# Binder changes against a Sulfuracidifex exonuclease, one candidate at a time

The surface to cover here is a shallow, mostly greasy patch. Target strands put methionine, valine and leucine side chains in the middle, helices on either side add more nonpolar groups, and lysines, an arginine and a few acids sit around the rim. The target is an exonuclease from Sulfuracidifex, and the sequence used may be only one domain of it. The binder is a 66-residue minibinder. Every structure and outcome below is a computed prediction, not a lab measurement.

Target sequence: MDELYVCIHNVASVQKLIDFAKAVYAFSPPISGLVMSKVGGTAAQAGIPEVMKISYKQGKTVMVLPDLKDVIELIKPDKILLISSFAEKEINQSELMEGKRVLLIFNGIENDFQKTEQAIGNHVKIPYVKSDIGPTGLFIAFIYSSIAAGILKIQ

Starting binder: MKEIIERLAKLAEKLLKEPEGDVVIYVSLQKGKEEELEKIFDSYGFKLEKKVEGYTIYVNKLKRKN

In the starting model, the binder's first helix lays I4, L8 and L11 against target residues such as M63, L74 and L65. Its first strand pairs backbone to backbone with the target: Y26 with V64, and S28 with V62. Each candidate below changes the incumbent, meaning the best design so far.

## E53Y

E53 sits in a binder loop and has no steady contact with the target. The change swaps its acid for a tyrosine.

Looked at E53Y today. Predicted call: enhances binding, so it becomes the incumbent. Y53 now rests on target residues M52, K53 and Y56. A broad aromatic ring probably covers this mixed surface better than a small charged group.

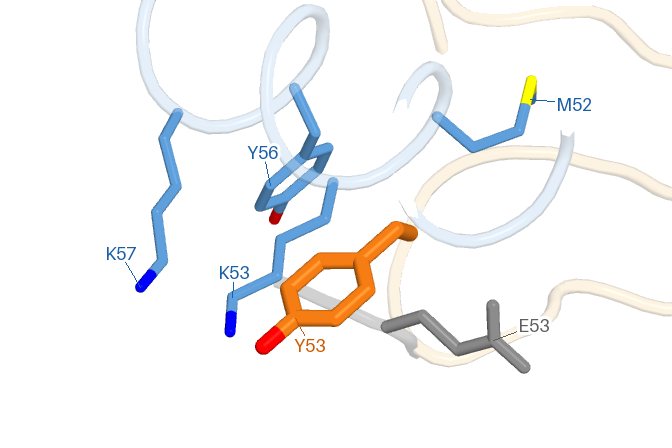
E53Y with the old binder laid onto the new pose: old side chain gray, new one orange, target residues M52, K53, Y56 and K57 blue. In every panel, a dashed line is a polar contact in that particular model; the text counts only contacts that most of the models share.

## Y53G

Same loop position. Y53 covers M52, K53 and Y56, and glycine takes away the whole side chain.

Carrying Y53G, the binder is probably weaker than the incumbent, which keeps its tyrosine. G53 only grazes M52 and Y56, and the K53 contact is gone. The likely reason is simple: there is no side chain left to cover the patch.

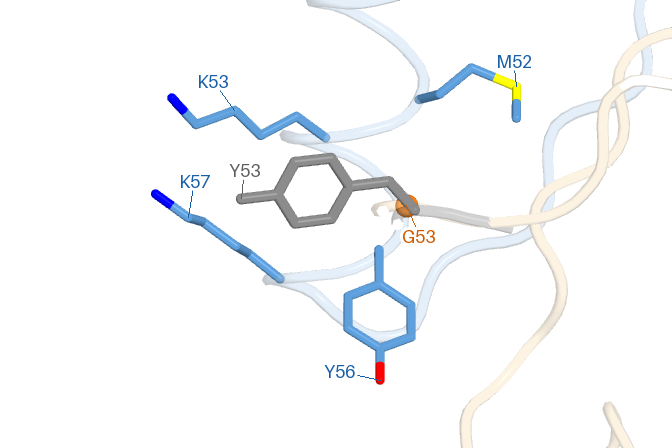
Y53G beside target residues M52, K53, Y56 and K57.

## L11N and V27F

Two changes together. L11, in the first helix, packs against L65 and D70. V27, in the first strand, sits on M63. The first becomes a polar asparagine, the second a bulky phenylalanine.

With L11N and V27F, the binder is expected to bind far less tightly, and the incumbent stands. The model can't settle on a reliable placement, so there are no new contacts to interpret. A polar group at 11 or extra bulk at 27 could each be the problem; this candidate can't separate them.

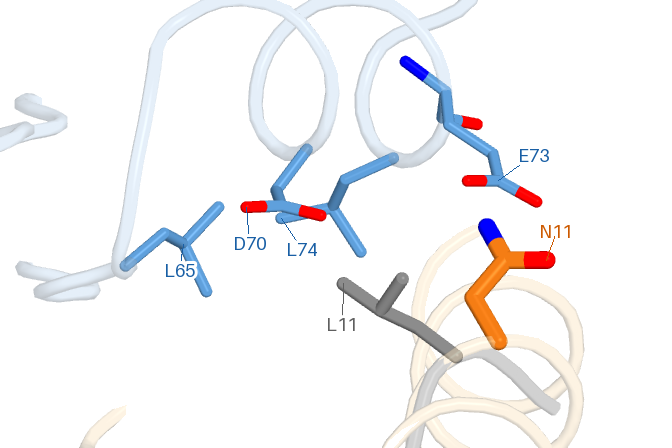
L11N, with the variant laid onto the earlier design's pose, near target residues L65, D70, E73 and L74.

## S28V

S28 is in the pairing strand. Its side chain lies on M52, while its backbone hydrogen-bonds with the backbone of V62. Valine is larger and nonpolar.

The binder with S28V is predicted to outbind the incumbent, and the change is carried forward. V28 keeps both the backbone pairing and M52, and adds S55, Y56 and the side of V62. More nonpolar surface at this spot is the likely gain.

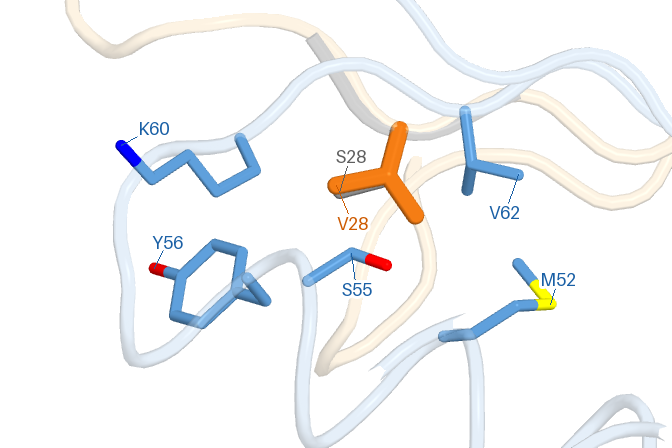
S28V facing target residues M52, S55, Y56, K60 and V62.

## I5L and R7N

Both are in the first helix. I5 has no steady contact. R7 hydrogen-bonds to the backbone of L74 and packs on L74 and K76, but its positive charge also sits close to the target's R101.

In the I5L and R7N variant, recognition of the target is predicted to be improved over the incumbent, so both are kept. L5 just grazes M63. N7 holds on to the hydrogen bond and the packing without the like charge near R101, and the binder's E3 now forms a salt bridge with R101. Relief of that repulsion is a plausible reason, though I5L came along too and the two aren't separated.

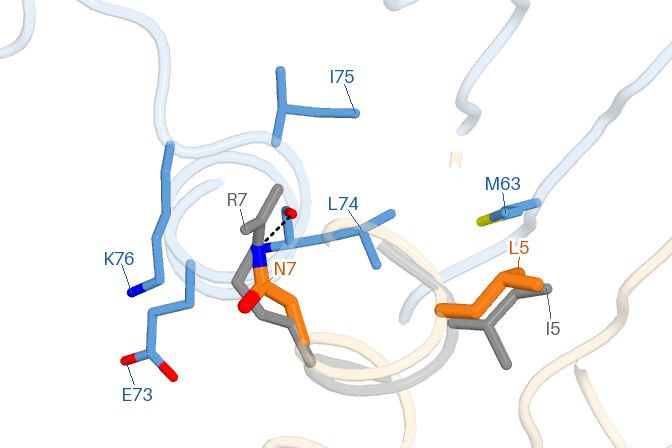
R7N and I5L near target residues M63, E73, L74, I75 and K76.

## V24F

V24, at the start of the pairing strand, makes only light contact with V64. Phenylalanine offers much more nonpolar surface.

For the V24F variant, the predicted affinity holds steady, and the incumbent stays as it is. F24 still touches V64 lightly and adds an equally light contact with P66. The extra bulk seems to find little of the target to cover.

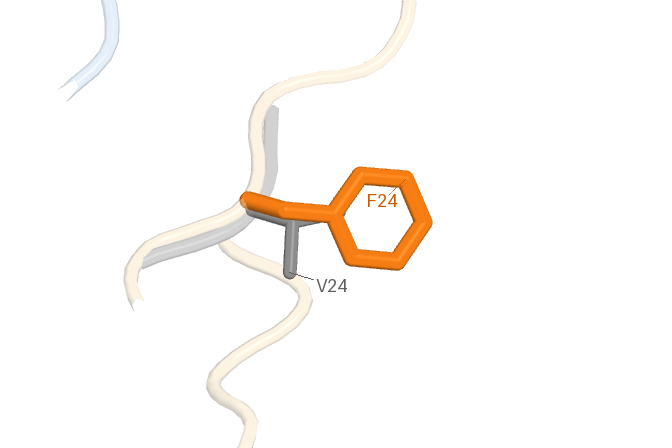
V24F, with no target residue close enough to be drawn.

## P19T, V23I and Q30P

Three loop changes. P19 has no steady contact, V23 brushes P66, and Q30 brushes G59 and T61.

Looked at P19T, V23I and Q30P today. Predicted call: enhances binding, and all three go into the incumbent. T19 still touches nothing steadily, and I23 brushes P66 as before. P30 reaches K60 as well as G59 and T61, all lightly. Elsewhere, M1 settles on T61 and L11 gains E73. These are modest shifts, and nothing shows which change matters.

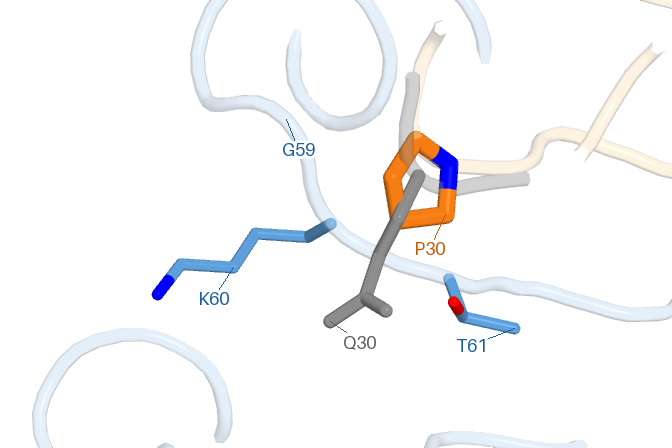
Q30P near target residues G59, K60 and T61.

## V52E

V52, in the loop next to Y53, has only a faint contact with Y56. The change puts an acid there.

Carrying V52E, the binder is probably no different from the incumbent, which is left alone. E52 has the same faint contact with Y56, while L15, some distance away, loses its packing on P66. A side chain this lightly engaged probably has little say in binding.

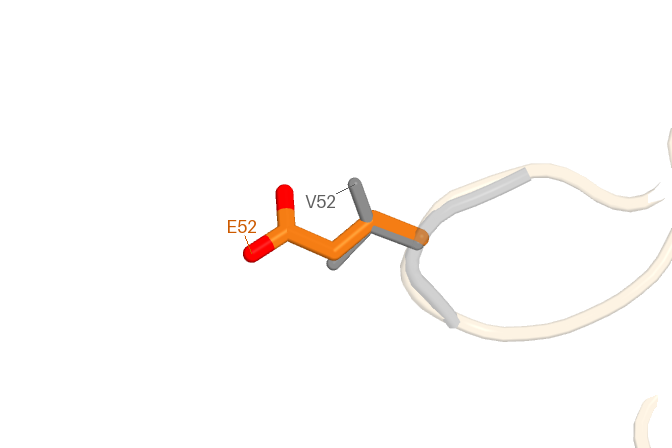
V52E, with no target residue close enough to be drawn.

## I4A

I4 is in the first helix, buried among Y5, M63, L74 and I75 of the target. Alanine keeps the position nonpolar but removes most of the side chain.

With I4A, the binder is expected to bind far less tightly, so I4 stays. A4 retains only a weak touch on L74. The lost nonpolar bulk is the likely cause, and as a single change this is clean evidence for the position.

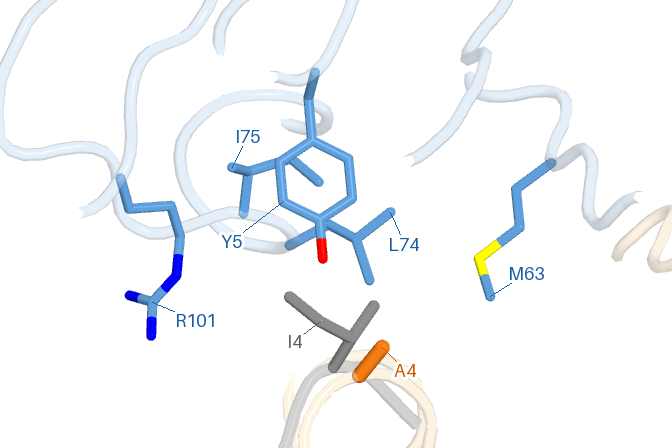
I4A among target residues Y5, M63, L74, I75 and R101.

## L15I

L15, toward the end of the first helix, packs on P66. Isoleucine is the same size but branches differently.

The binder with L15I is predicted to match the incumbent, which doesn't change. I15 touches P66 and D70 only lightly, and neighboring K14 loses its packing on E73. The edge of the interface apparently tolerates this loosening.

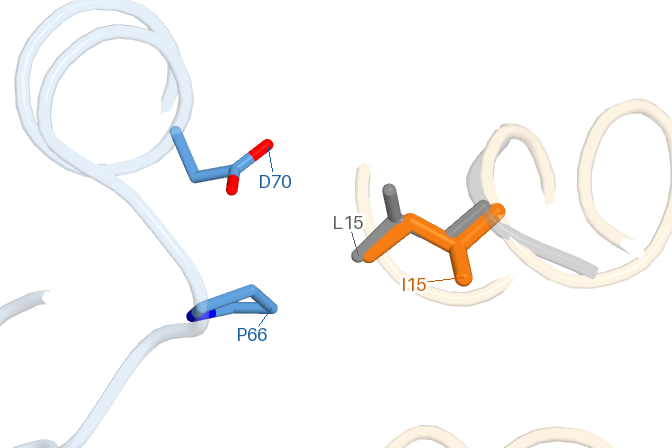
L15I near target residues P66 and D70.

## L15I, L29V and K51E

L15I returns with two loop changes. L15 packs on P66, L29 brushes K60, T61 and M63, and K51 has no steady contact.

In this triple variant, recognition of the target is predicted to be equal to that of the incumbent, which remains. I15 keeps P66 this time. V29 loses its touch on M63, but L8 and V27 both pack there instead, which may offset the loss. E51 touches nothing steadily.

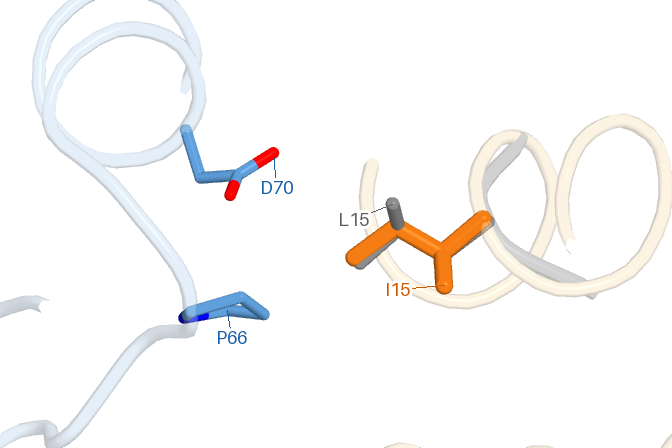
L15I, from the triple change, near target residues P66 and D70.

## L29V and T56V

L29 brushes K60, T61 and M63. T56, in the second strand, brushes M52.

For the L29V and T56V variant, the predicted affinity holds steady, and neither change is adopted. V29 again gives up M63 while L8 and V27 pick it up, and V56 touches M52 as lightly as threonine did. Swapping one small side chain for another of similar size probably changes little here.

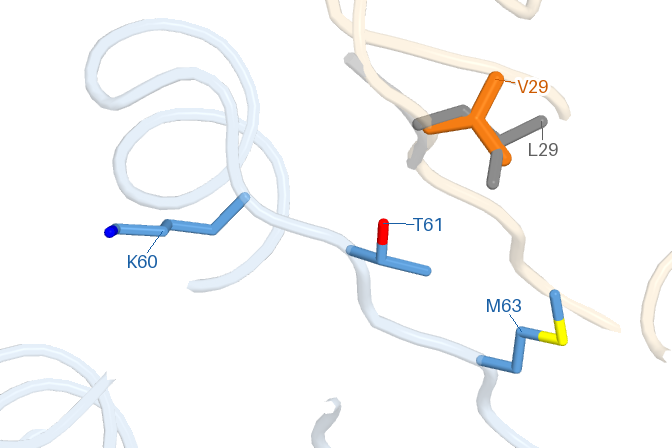
L29V near target residues K60, T61 and M63.

## Y44K, K51E and K63R

Y44 is in the second helix, and K51 and K63 are in loops. None has a steady contact with the target.

Looked at Y44K, K51E and K63R today. Predicted call: does nothing to binding, so the incumbent holds. The new residues don't make steady contacts either, which fits positions away from the interface.

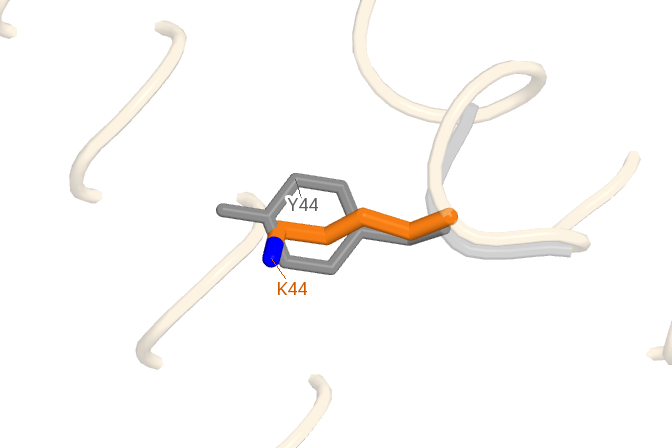
Y44K, with no target residue close enough to be drawn.

## L15I, V24T and V52E

L15 packs on P66, while V24 and V52 lightly touch V64 and Y56.

Carrying these three changes, the binder is probably no different from the incumbent, and none is kept. I15 brushes P66 and D70, T24 still brushes V64, and E52 still brushes Y56. All three spots look lightly loaded, so modest changes in shape or polarity seem to cost little.

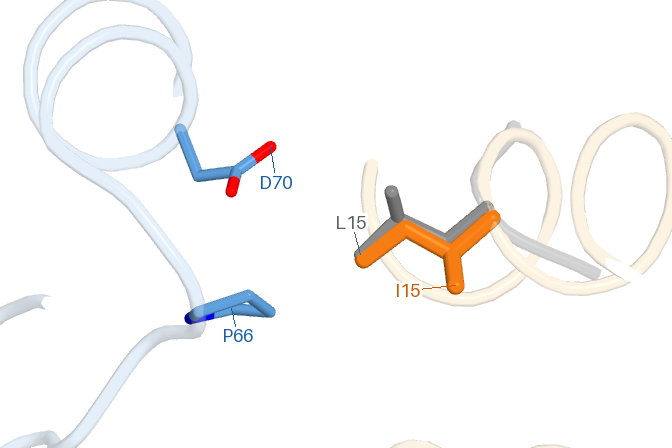
L15I, from this second triple change, near target residues P66 and D70.

## M1S and Y53E

M1 packs on T61 at the start of the chain. Y53 covers M52, K53 and Y56, and here goes back to the original glutamate.

With M1S and Y53E, the binder is expected to bind less tightly, so the incumbent keeps M1 and Y53. S1 leaves T61 and only brushes Y5 and R101. E53 still lies on M52, K53 and Y56, so the contact list alone doesn't explain a loss at 53. Less nonpolar surface at either position could contribute.

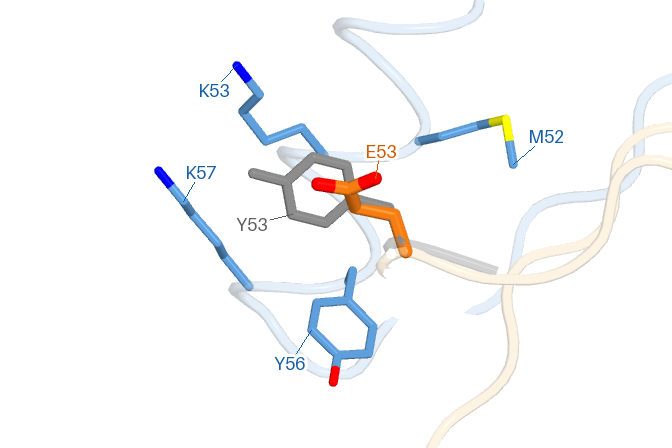
Y53E beside target residues M52, K53, Y56 and K57.

## L8R, I25A and L29F

L8 packs on L74, I25 packs on L65, and L29 brushes K60, T61 and M63. The changes bring in a charge, a smaller side chain and a larger one.

The binder with L8R, I25A and L29F is predicted to underperform the incumbent by a wide margin, and all three are dropped. No dependable placement comes out of the model, so the new contacts can't be read. Charge at 8 and lost bulk at 25 both look unsuited to greasy neighbors, but the blame can't be divided.

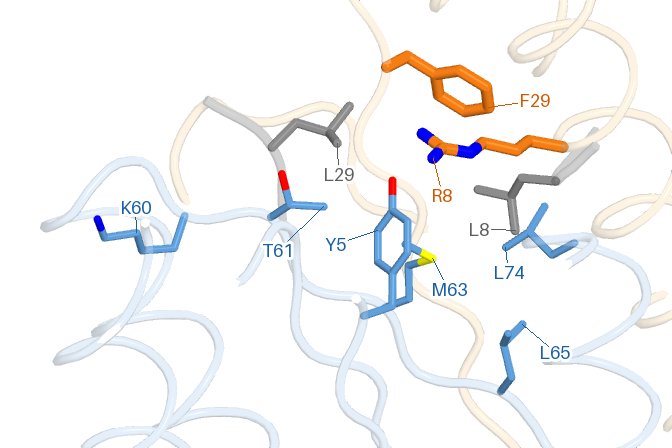
L8R and L29F near target residues Y5, K60, T61, M63, L65 and L74.

## K10E and L15I

K10, in the first helix, has no steady contact. L15 packs on P66.

In the K10E and L15I variant, recognition of the target is predicted to be equal to that of the incumbent, which stays. E10 comes within light reach of K76, an opposite charge, but the touch is probably too slight to matter. I15 again brushes P66 and D70.

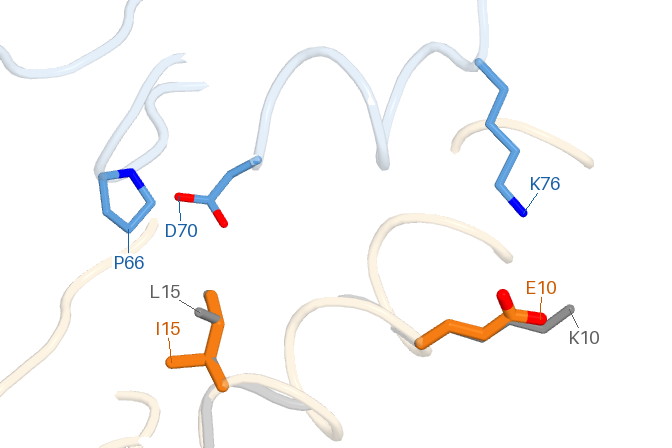
L15I and K10E near target residues P66, D70 and K76.

## K17R

K17, near the end of the first helix, touches nothing steadily. Arginine keeps the positive charge.

For the K17R variant, the predicted affinity holds steady, and lysine stays. R17 makes no steady contact either, so an unchanged result is unsurprising.

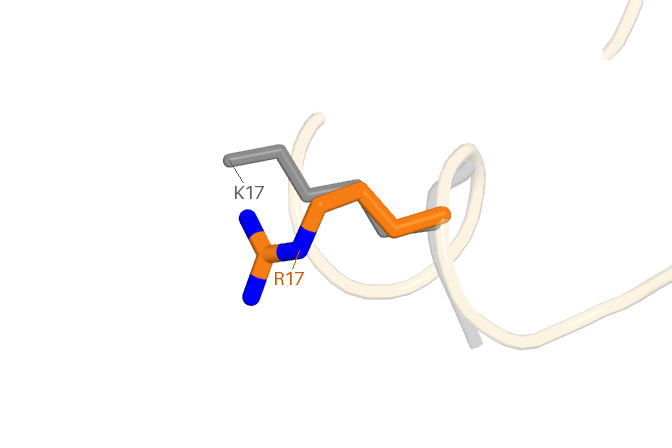
K17R, with no target residue close enough to be drawn.

## E13L and L29V

E13, in the first helix, has no steady contact. L29 brushes K60, T61 and M63.

Looked at E13L and L29V today. Predicted call: does nothing to binding, and the incumbent is unchanged. L13 finds no steady contact, and V29 keeps only K60 and T61. Elsewhere L8 packs on M63, I23 packs on P66, and K50 hydrogen-bonds to Y56. Why these gains don't add up to a better prediction isn't clear from the contacts.

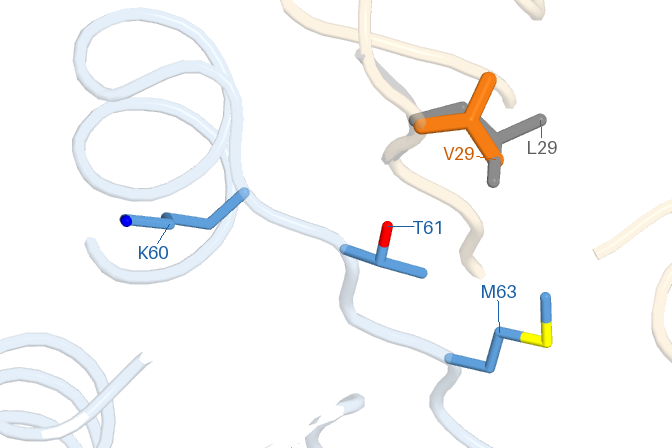
L29V near target residues K60, T61 and M63.

## The best design and what this target wants

The overall best carries I5L, R7N, P19T, V23I, S28V, Q30P and E53Y, and is predicted to be far better than the starting design.

Best binder: MKEILENLAKLAEKLLKETEGDIVIYVVLPKGKEEELEKIFDSYGFKLEKKVYGYTIYVNKLKRKN

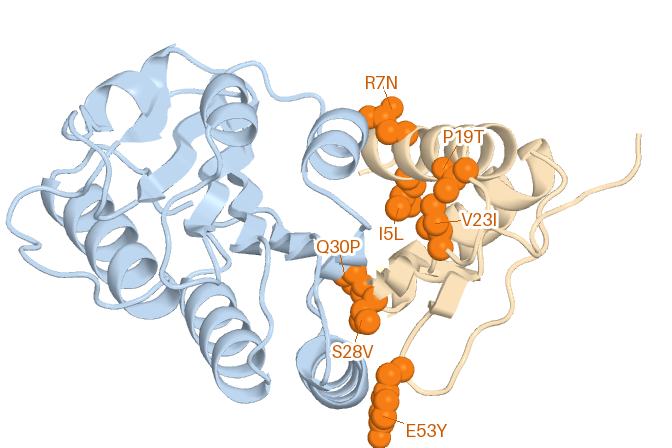
The whole final complex, target pale blue and binder pale orange, with side chains that differ from the start as orange spheres.

The predictions favor a nonpolar first helix against the target's Y5, M63, L65 and L74. I4 is the clearest case: it needs its bulk. L8 and L11 look like places to stay nonpolar, and I25 like one to keep large, but the evidence there comes from combined changes.

In the pairing strand, Y26 and V28 meet V64 and V62 backbone to backbone, and at 28 valine is favored over serine. Extra bulk at V27 is a risk, though not an isolated one.

At 53, favor tyrosine over M52, K53 and Y56. Glycine is predicted to be worse, and glutamate trails in both comparisons, one of them shared with M1S. Near R101, an acid such as E3 suits the target's charge, while asparagine at 7 can keep the L74 hydrogen bond without adding another positive charge.

Positions 15, 24 and 52 tolerate the changes tried, as does L29V in combination, so they are poor places to look for large gains. What to avoid is trimming or charging the greasy core.